An aspartate in a loop, just past the end of a helix, is the residue that stands out on this patch of the target. It carries a negative charge, its backbone is within reach, and a greasy leucine sits right beside it. The target is a phage integrase family protein from Rhodospirillales, possibly just one domain of it. The binder is a nanobody, numbered here straight along its chain. Every structure and every outcome below is a model's computed view of the interface, not something measured at the bench.

Target sequence: MSRLRERMIEDMTLAGMAPESQRAYLRSVRQLAAYYRRSPDHLGEDDVRTYLVGLVDKGVARGTFKTALFGIKFFFTRTLDVDWDLFKKDDFGFRNRSGCRMPFPMSTSAVCWAA

Starting nanobody: EVQLLESGGGLVQAGDSLRLSCAASGRTSYSKRMGWFRQAPGKEREFVAAINLIIGTTYYADSVKGRFTISRDNAKNTVYLQMNSLKPEDTAIYYCAARTGLVRGSHPDEGGYSYWGQGTQVTVSS

Computed backbone of the complex, before any changes:
Amino acid sequence: MSRLRERMIEDMTLAGMAPESQRAYLRSVRQLAAYYRRSPDHLGEDDVRTYLVGLVDKGVARGTFKTALFGIKFFFTRTLDVDWDLFKKDDFGFRNRSGCRMPFPMSTSAVCWAA
Amino acid sequence: EVQLLESGGGLVQAGDSLRLSCAASGRTSYSKRMGWFRQAPGKEREFVAAINLIIGTTYYADSVKGRFTISRDNAKNTVYLQMNSLKPEDTAIYYCAARTGLVRGSHPDEGGYSYWGQGTQVTVSS
Repeated sequence: MSRLRERMIEDMTLAGMAPESQRAYLRSVRQLAAYYRRSPDHLGEDDVRTYLVGLVDKGVARGTFKTALFGIKFFFTRTLDVDWDLFKKDDFGFRNRSGCRMPFPMSTSAVCWAA
Repeated sequence: EVQLLESGGGLVQAGDSLRLSCAASGRTSYSKRMGWFRQAPGKEREFVAAINLIIGTTYYADSVKGRFTISRDNAKNTVYLQMNSLKPEDTAIYYCAARTGLVRGSHPDEGGYSYWGQGTQVTVSS
């Protein structure tokens, strides 16, 4: 596991993630692996889907679910380079519209204001 | 930086088999996927096959499924393309390519390949 953990850390660092976010994502992958008692690179798309649906069914807090989803998605798509349909719908345009820093975020449109 | 060296191309007859090799050197530890593309005269380069170097998943263009097999030897940093039941339509320059970055997109064969070999000619006569 240490080689894959090291790869994930490298990928998160190259993505510009803060140390706290990196720890949260690593914890999410460890929890997935612990749930199945298997190395996470041996899990398939259906295994991961079942785990995530299970979190929703248990009613975990929205923030808890988002952290689990994003950490697991990062590991499989960025570190393992898989192309599962499960993860293709999670990047909606609202995140893709961040390109300006605004003192007062006012809309869903990308509006840039001189500081 | 990754350097890719193809070998194994040549002239064969329809129905024959041929095996291409692609040896990677340099900073190969960050490569996550390697693949083969081909370009026939007057046509755009097209995807042929790829392999995920971490978990071993393989991907094939529909035109080669069942005839071509991609494989790897991670100890040698080498990827192979076994081409069986070759047809004149398979005639092309075959390029090895490596992907080290994540590609956000719909299909695994849609870009993100940053390193390319010089190509090896495969000619299939009838």

That aspartate is the target's Asp81, and its leucine neighbor is Leu80. In the starting model, the binder's Arg33 (CDR1) and Arg99 (CDR3) both formed salt bridges with Asp81. Lys32 (CDR1) paired with the target's Asp11, while its side chain also hydrogen-bonded to the backbone of Arg78. In CDR2, Asn52 reached the backbone of Leu80 and Asp81, and Ile54 and Ile55 covered Leu80. Leu102 (CDR3) lay against Thr77 and Arg78. This was the first baseline.

The first mutant was p.Lys32Trp/p.Ile55Tyr/p.Arg99His/p.Pro108Tyr, and it was predicted to bind far worse, so the baseline stayed. Lys32 and Arg99 had supplied charge for Asp11 and Asp81, Ile55 had covered Leu80, and Pro108 had only grazed Asp83. The model could not place the mutant with confidence, so its new contacts can't be read. Swapping a lysine for uncharged tryptophan probably cost the pairing with Asp11, but four replacements share the result.

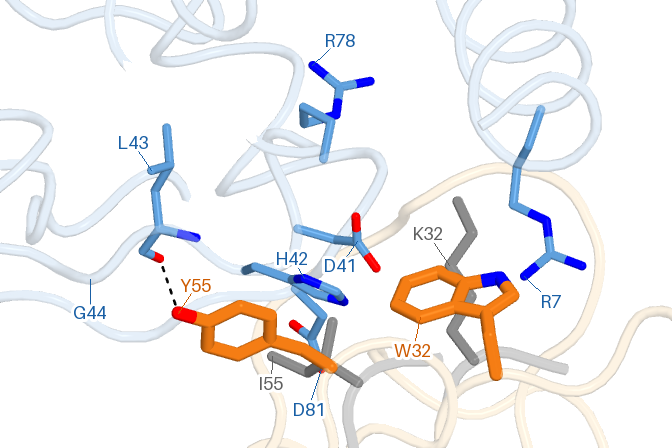
Close-up of p.Lys32Trp and p.Ile55Tyr, with the old side chains in gray, the new ones in orange and the target's Arg7, Asp41, His42, Leu43, Gly44, Arg78 and Asp81 in blue. Here and below, any dashes link polar atoms that lie close in one sampled model; only those that persist from model to model count as bonds in the text.

Next came p.Arg33Tyr/p.Ile54Ser/p.Ser106Trp, which was expected to be a much weaker binder than the unchanged baseline. Arg33 had bridged to Asp81 and Asp83, Ile54 had rested on Leu80, and Ser106, in CDR3, had brushed Lys88. No trustworthy arrangement came back. Tyrosine has no positive charge to offer two aspartates, a likely part of the loss, though the other two changes can't be excluded.

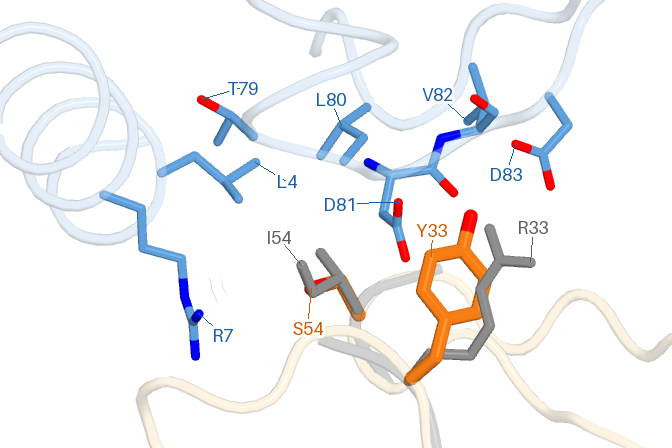
Close-up of p.Arg33Tyr and p.Ile54Ser, laid onto the earlier design's pose, near the target's Leu4, Arg7, Thr79, Leu80, Asp81, Val82 and Asp83.

The mutant p.Asn52Asp/p.Leu102Ala/p.Ser106Ala was a far poorer predicted binder, and the baseline held. Asn52 had used its side chain to hydrogen-bond the backbone of Leu80 and Asp81, and Leu102 had covered Thr77 and Arg78. The model lost its certainty about where the nanobody sat. One plausible factor is that Asn52Asp put a negative charge close to Asp81, but nothing here separates it from the trimmed Leu102.

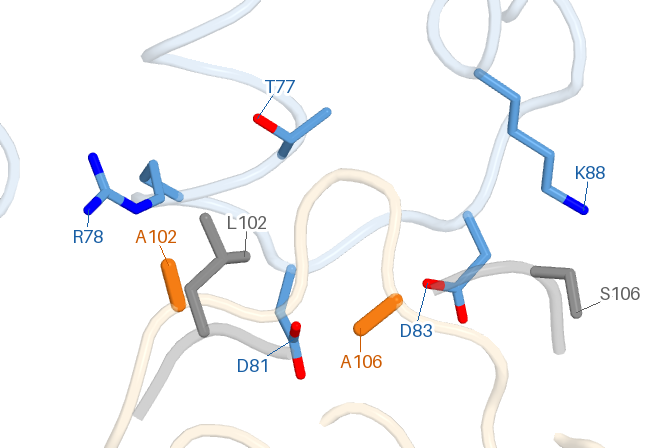
Close-up of p.Leu102Ala and p.Ser106Ala, laid onto the earlier design's pose, near the target's Thr77, Arg78, Asp81, Asp83 and Lys88.

With p.Tyr30Phe/p.Asn52Tyr/p.Tyr59Trp/p.Ser106Asp, binding was predicted to weaken greatly, and nothing was carried forward. Tyr30 (CDR1) had touched Glu10 lightly, and Tyr59 (CDR2) had skimmed Asp81 and Asp83. Asn52 was again the residue with the most to lose, and tyrosine is a much bulkier side chain to fit in its place. That may have mattered, but the binding pose was too uncertain to show it.

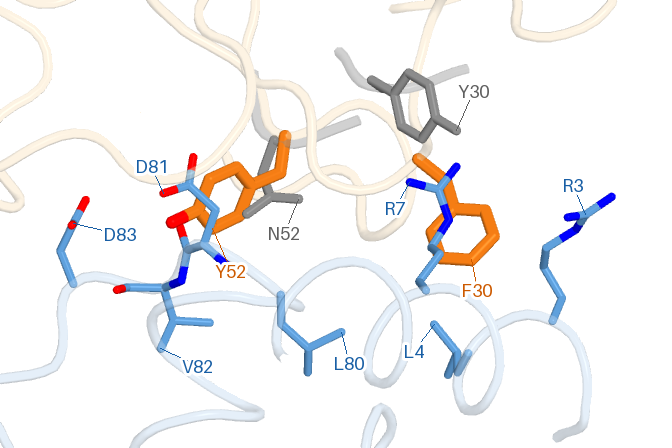
Close-up of p.Asn52Tyr and p.Tyr30Phe, laid onto the earlier design's pose, near the target's Arg3, Leu4, Arg7, Leu80, Asp81, Val82 and Asp83.

Arg33 changed again in p.Arg33Lys/p.Tyr59Ile/p.Leu102Pro/p.Ser106Gly. This mutant, too, was predicted to bind far worse, leaving the baseline in place. Lysine keeps arginine's positive charge, so loss of charge at position 33 can't be the explanation this time. Proline in place of Leu102 could have disturbed the shape of CDR3, since it restricts the backbone, but the unreliable pose leaves that as a guess.

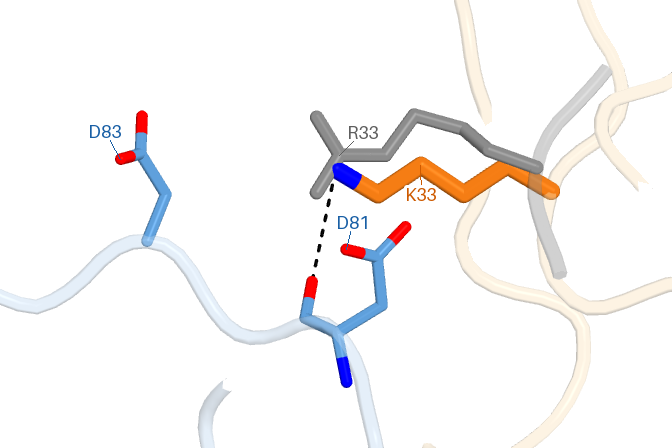
Close-up of p.Arg33Lys near the target's Asp81 and Asp83.

The mutant p.Tyr30Trp/p.Tyr59Phe/p.Arg104Val was expected to be a far weaker binder, and it was set aside. Arg104, in CDR3, had sat near the target's Arg78, like charge beside like charge. Valine removes that apparent clash, yet the prediction still fell sharply. The old contacts don't explain why, and the model settled on no dependable new ones.

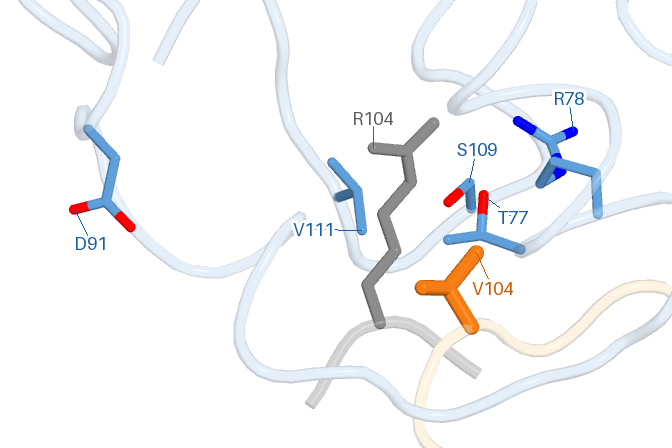
Close-up of p.Arg104Val near the target's Thr77, Arg78, Asp91, Ser109 and Val111.

Then p.Ile54Lys/p.Ile55Phe/p.Arg104Trp/p.Pro108Arg was tried, and it was predicted to impair binding severely. The baseline did not move. Ile54 and Ile55 had together formed the greasy cover over Leu80. Putting a charged lysine at 54 probably suited that leucine poorly, but the four changes can't be told apart, and the nanobody's placement was again in doubt.

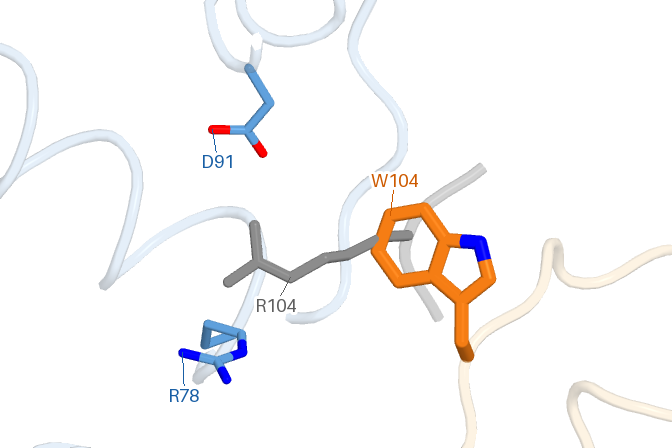
Close-up of p.Arg104Trp, laid onto the earlier design's pose, near the target's Arg78 and Asp91.

A single replacement, p.Ile55Asn, gives a cleaner reading. It was a far poorer predicted binder, and the baseline remained. Ile55 had lain against Leu80, and with asparagine there the model no longer gave a confident interface. Because nothing else changed, the predicted loss belongs to this position. The likely reason is polarity: asparagine is a poor substitute for a greasy side chain next to leucine.

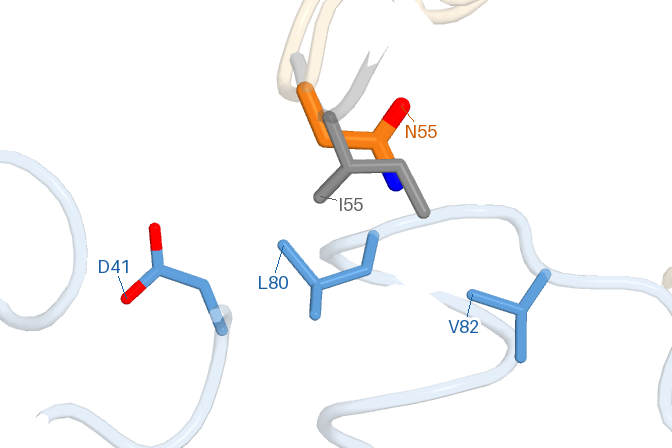
Close-up of p.Ile55Asn near the target's Asp41, Leu80 and Val82.

The next mutant, p.Ile55Leu/p.Arg99Lys/p.Pro108Gln, was predicted to bind better and became the new baseline. Lys99 kept the salt bridge with Asp81 and lay against it as well. Leu55 stayed greasy, though it made only light contact with Asp41, Leu80 and Val82, and Gln108 had no lasting contact. Elsewhere, Tyr30 settled on Glu10 and Leu102 on Asp11 and Leu14, while Arg33 lost its bridge to Asp83 and its hydrogen bond to the backbone of Asp81. Keeping the charge at 99 fits the result, but the three changes share the credit.

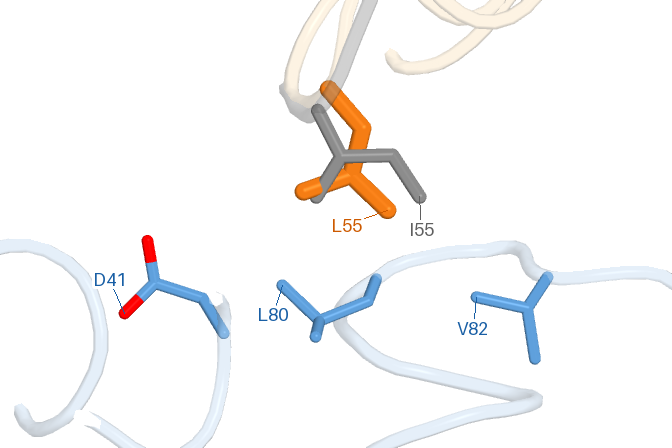
Close-up of p.Ile55Leu near the target's Asp41, Leu80 and Val82.

On that new baseline came p.Tyr30Ser/p.Leu55Ile/p.Leu102Arg/p.Ser106Thr, which was predicted to weaken binding greatly and was dropped. Leu102 had by now nestled among Asp11, Leu14, Ala15 and Arg78. Arginine would bring a positive charge close to Arg78 and give up a greasy partner for Leu14, a probable handicap. No firm pose backs this up, and position 55 had merely returned to its original isoleucine.

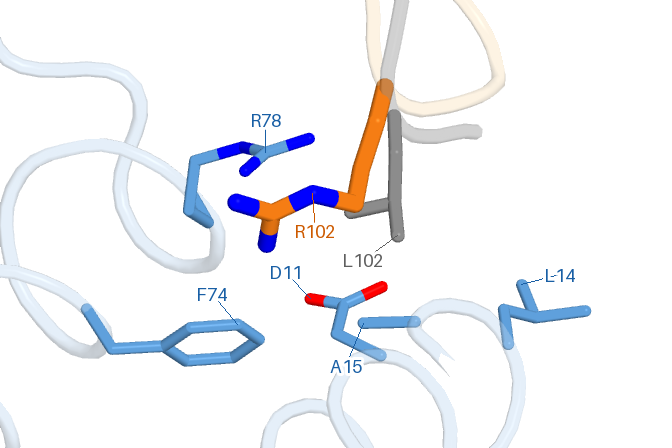
Close-up of p.Leu102Arg, laid onto the earlier design's pose, near the target's Asp11, Leu14, Ala15, Phe74 and Arg78.

The mutant p.Ser31Gly/p.Tyr59Leu/p.Leu102Tyr was expected to be a weaker binder, this time by a plain rather than a drastic margin, and the baseline stood. Here the interface could be read. Tyr102 kept Arg78 but lost Asp11, Leu14 and Ala15, perhaps because the larger, more polar ring suited that pocket less well. Gly31 gained a backbone hydrogen bond to Arg7, and Leu59 lost its light touch on Asp81 and Asp83.

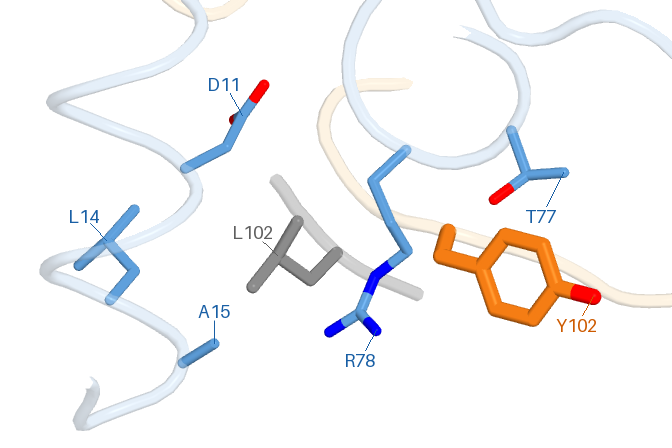
Close-up of p.Leu102Tyr near the target's Asp11, Leu14, Ala15, Thr77 and Arg78.

Position 31 (CDR1) was then changed alone, as p.Ser31Leu. It was predicted to improve binding and was carried forward. Oddly, Leu31 itself had no steady contact with the target. Around it, Tyr30 came to rest on Leu14, and Lys32 moved its hydrogen bond from the backbone of Arg78 to that of Thr79. Ser29 lost its hydrogen bond to Arg7. The gain belongs to this replacement, but any effect would be indirect, and the contacts don't settle how it arose.

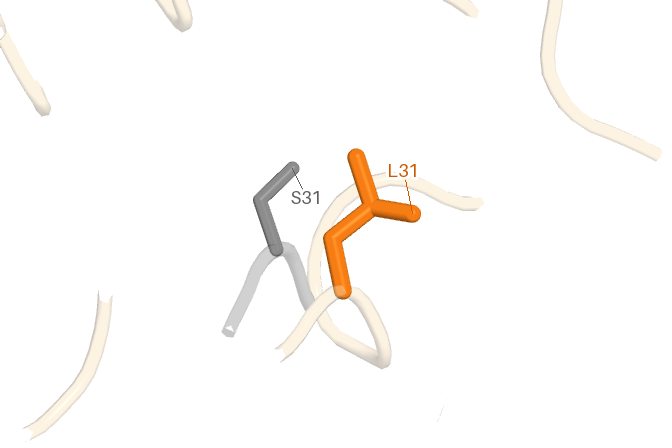
Close-up of p.Ser31Leu, where no target residue is close enough to be drawn.

From there, p.Lys32Ile/p.Leu55Asn/p.Gly101Trp/p.His107Arg was predicted to bind far worse, and the baseline was kept. Lys32 had paired with Asp11, Leu55 had covered Leu80, and the backbones of Gly101 and His107 had hydrogen-bonded to Arg78 and Asp83. Isoleucine can't form a salt bridge, which probably hurt. Asparagine at 55 had already looked poor on its own, in the earlier background, and the pose was unreliable once more.

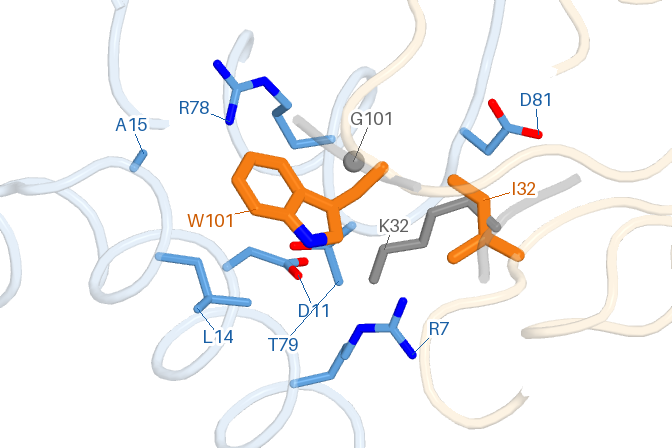
Close-up of p.Lys32Ile and p.Gly101Trp near the target's Arg7, Asp11, Leu14, Ala15, Arg78, Thr79 and Asp81.

The mutant p.Tyr30Phe/p.Ile54Leu/p.Gly101Glu/p.Ser106Thr was a much poorer predicted binder, so it went no further. Phe30 kept Glu10 but lost Leu14, Leu54 kept Leu80 but lost Arg7, and Glu101 lost the backbone hydrogen bond to Arg78. Thr106 no longer reached Asp83, and the unchanged Leu55 came away from Leu80. Glycine's replacement by a bulkier residue may have upset CDR3, but the losses are spread too widely to name one cause.

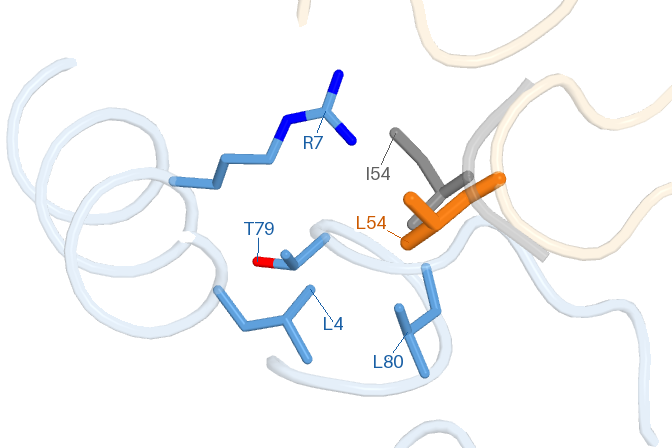
Close-up of p.Ile54Leu near the target's Leu4, Arg7, Thr79 and Leu80.

With p.Arg33Asn/p.Tyr59Phe/p.Leu102Phe, binding was predicted to be greatly impaired, and the baseline stayed put. Arg33 had held Asp81 with a salt bridge, whereas Asn33 only skimmed it, as expected for a shorter, uncharged side chain. Phe102 still covered Leu14 and added Asp11, so lost contact at 102 does not explain the drop. Hydrogen bonds from Lys32 and Asn52 disappeared too.

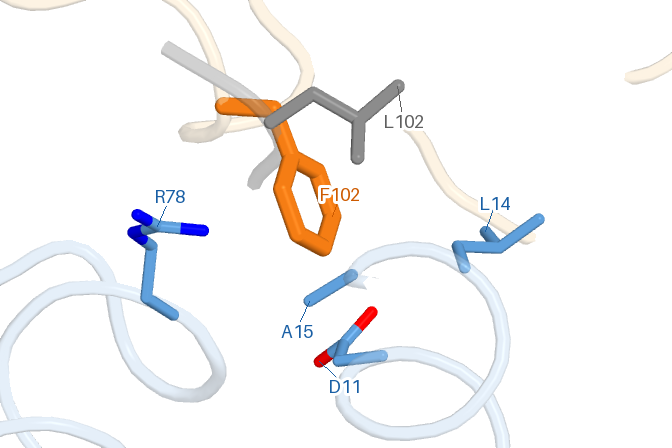
Close-up of p.Leu102Phe near the target's Asp11, Leu14, Ala15 and Arg78.

The mutant p.Tyr30Ile/p.Lys32Arg/p.Ser106Pro/p.Ser114Asn was a better predicted binder and became the baseline. Arg32 bridged to both Glu10 and Asp11, and its side chain hydrogen-bonded to the backbone of Arg7, despite the like charge there. Ile30 kept Leu14 and gave up Glu10, which Ser29 now hydrogen-bonded. Pro106 and Asn114 had no steady contact. Arginine's positive charge suits two acids, but these four changes were never separated.

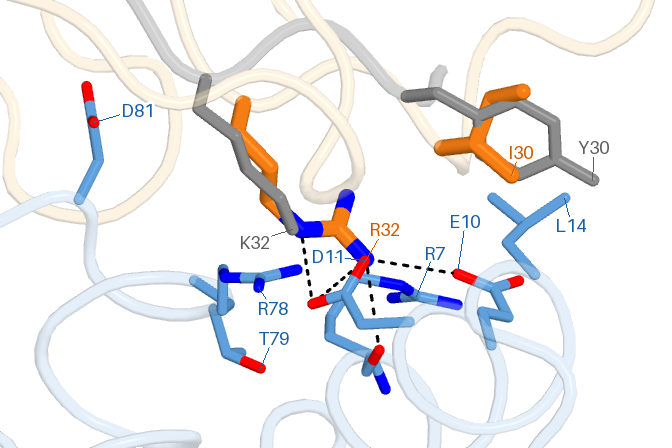
Close-up of p.Lys32Arg and p.Tyr30Ile near the target's Arg7, Glu10, Asp11, Leu14, Arg78, Thr79 and Asp81.

That last mutant is the overall best, and by a large margin it was predicted to bind better than the starting nanobody.

Final nanobody: EVQLLESGGGLVQAGDSLRLSCAASGRTSILRRMGWFRQAPGKEREFVAAINLILGTTYYADSVKGRFTISRDNAKNTVYLQMNSLKPEDTAIYYCAAKTGLVRGPHQDEGGYNYWGQGTQVTVSS

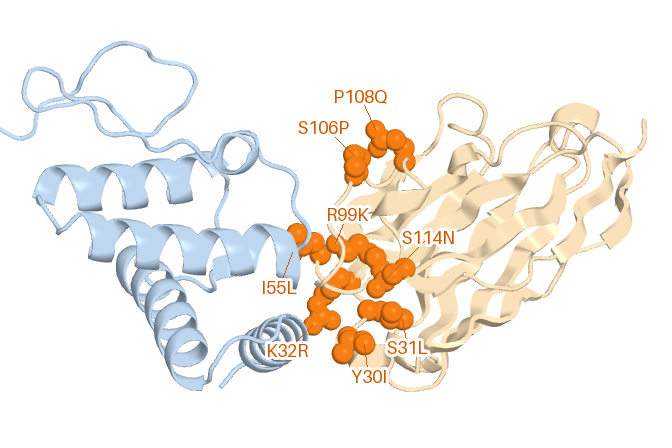
The whole final complex, with the target in pale blue, the binder in pale orange and the side chains that differ from the start as orange spheres.

What does this target want from a binder? The predictions favor positive charge facing its acids: arginine at 32 for Glu10 and Asp11, and arginine at 33 with lysine at 99 for Asp81. Uncharged replacements at these positions appeared only in mutants that fell far behind, though always alongside other changes. Lysine at 33 fared no better, so charge alone may not be enough there.

Leu80 calls for greasy, compact side chains at 54 and 55. Asparagine at 55 is the one clearly isolated thing to avoid. Leucine at 102 suits Leu14 and Ala15, and none of its five replacements came in a winning mutant. Asn52 is worth keeping for its side chain's hydrogen bond to the backbone of Leu80, as is Gly101 for its own backbone's bond to Arg78. Isoleucine at 30 fits against Leu14, though its separate value is untested.

Leucine at 31 helped by itself in the predictions without touching the target, a reminder that a contact list doesn't tell the whole story.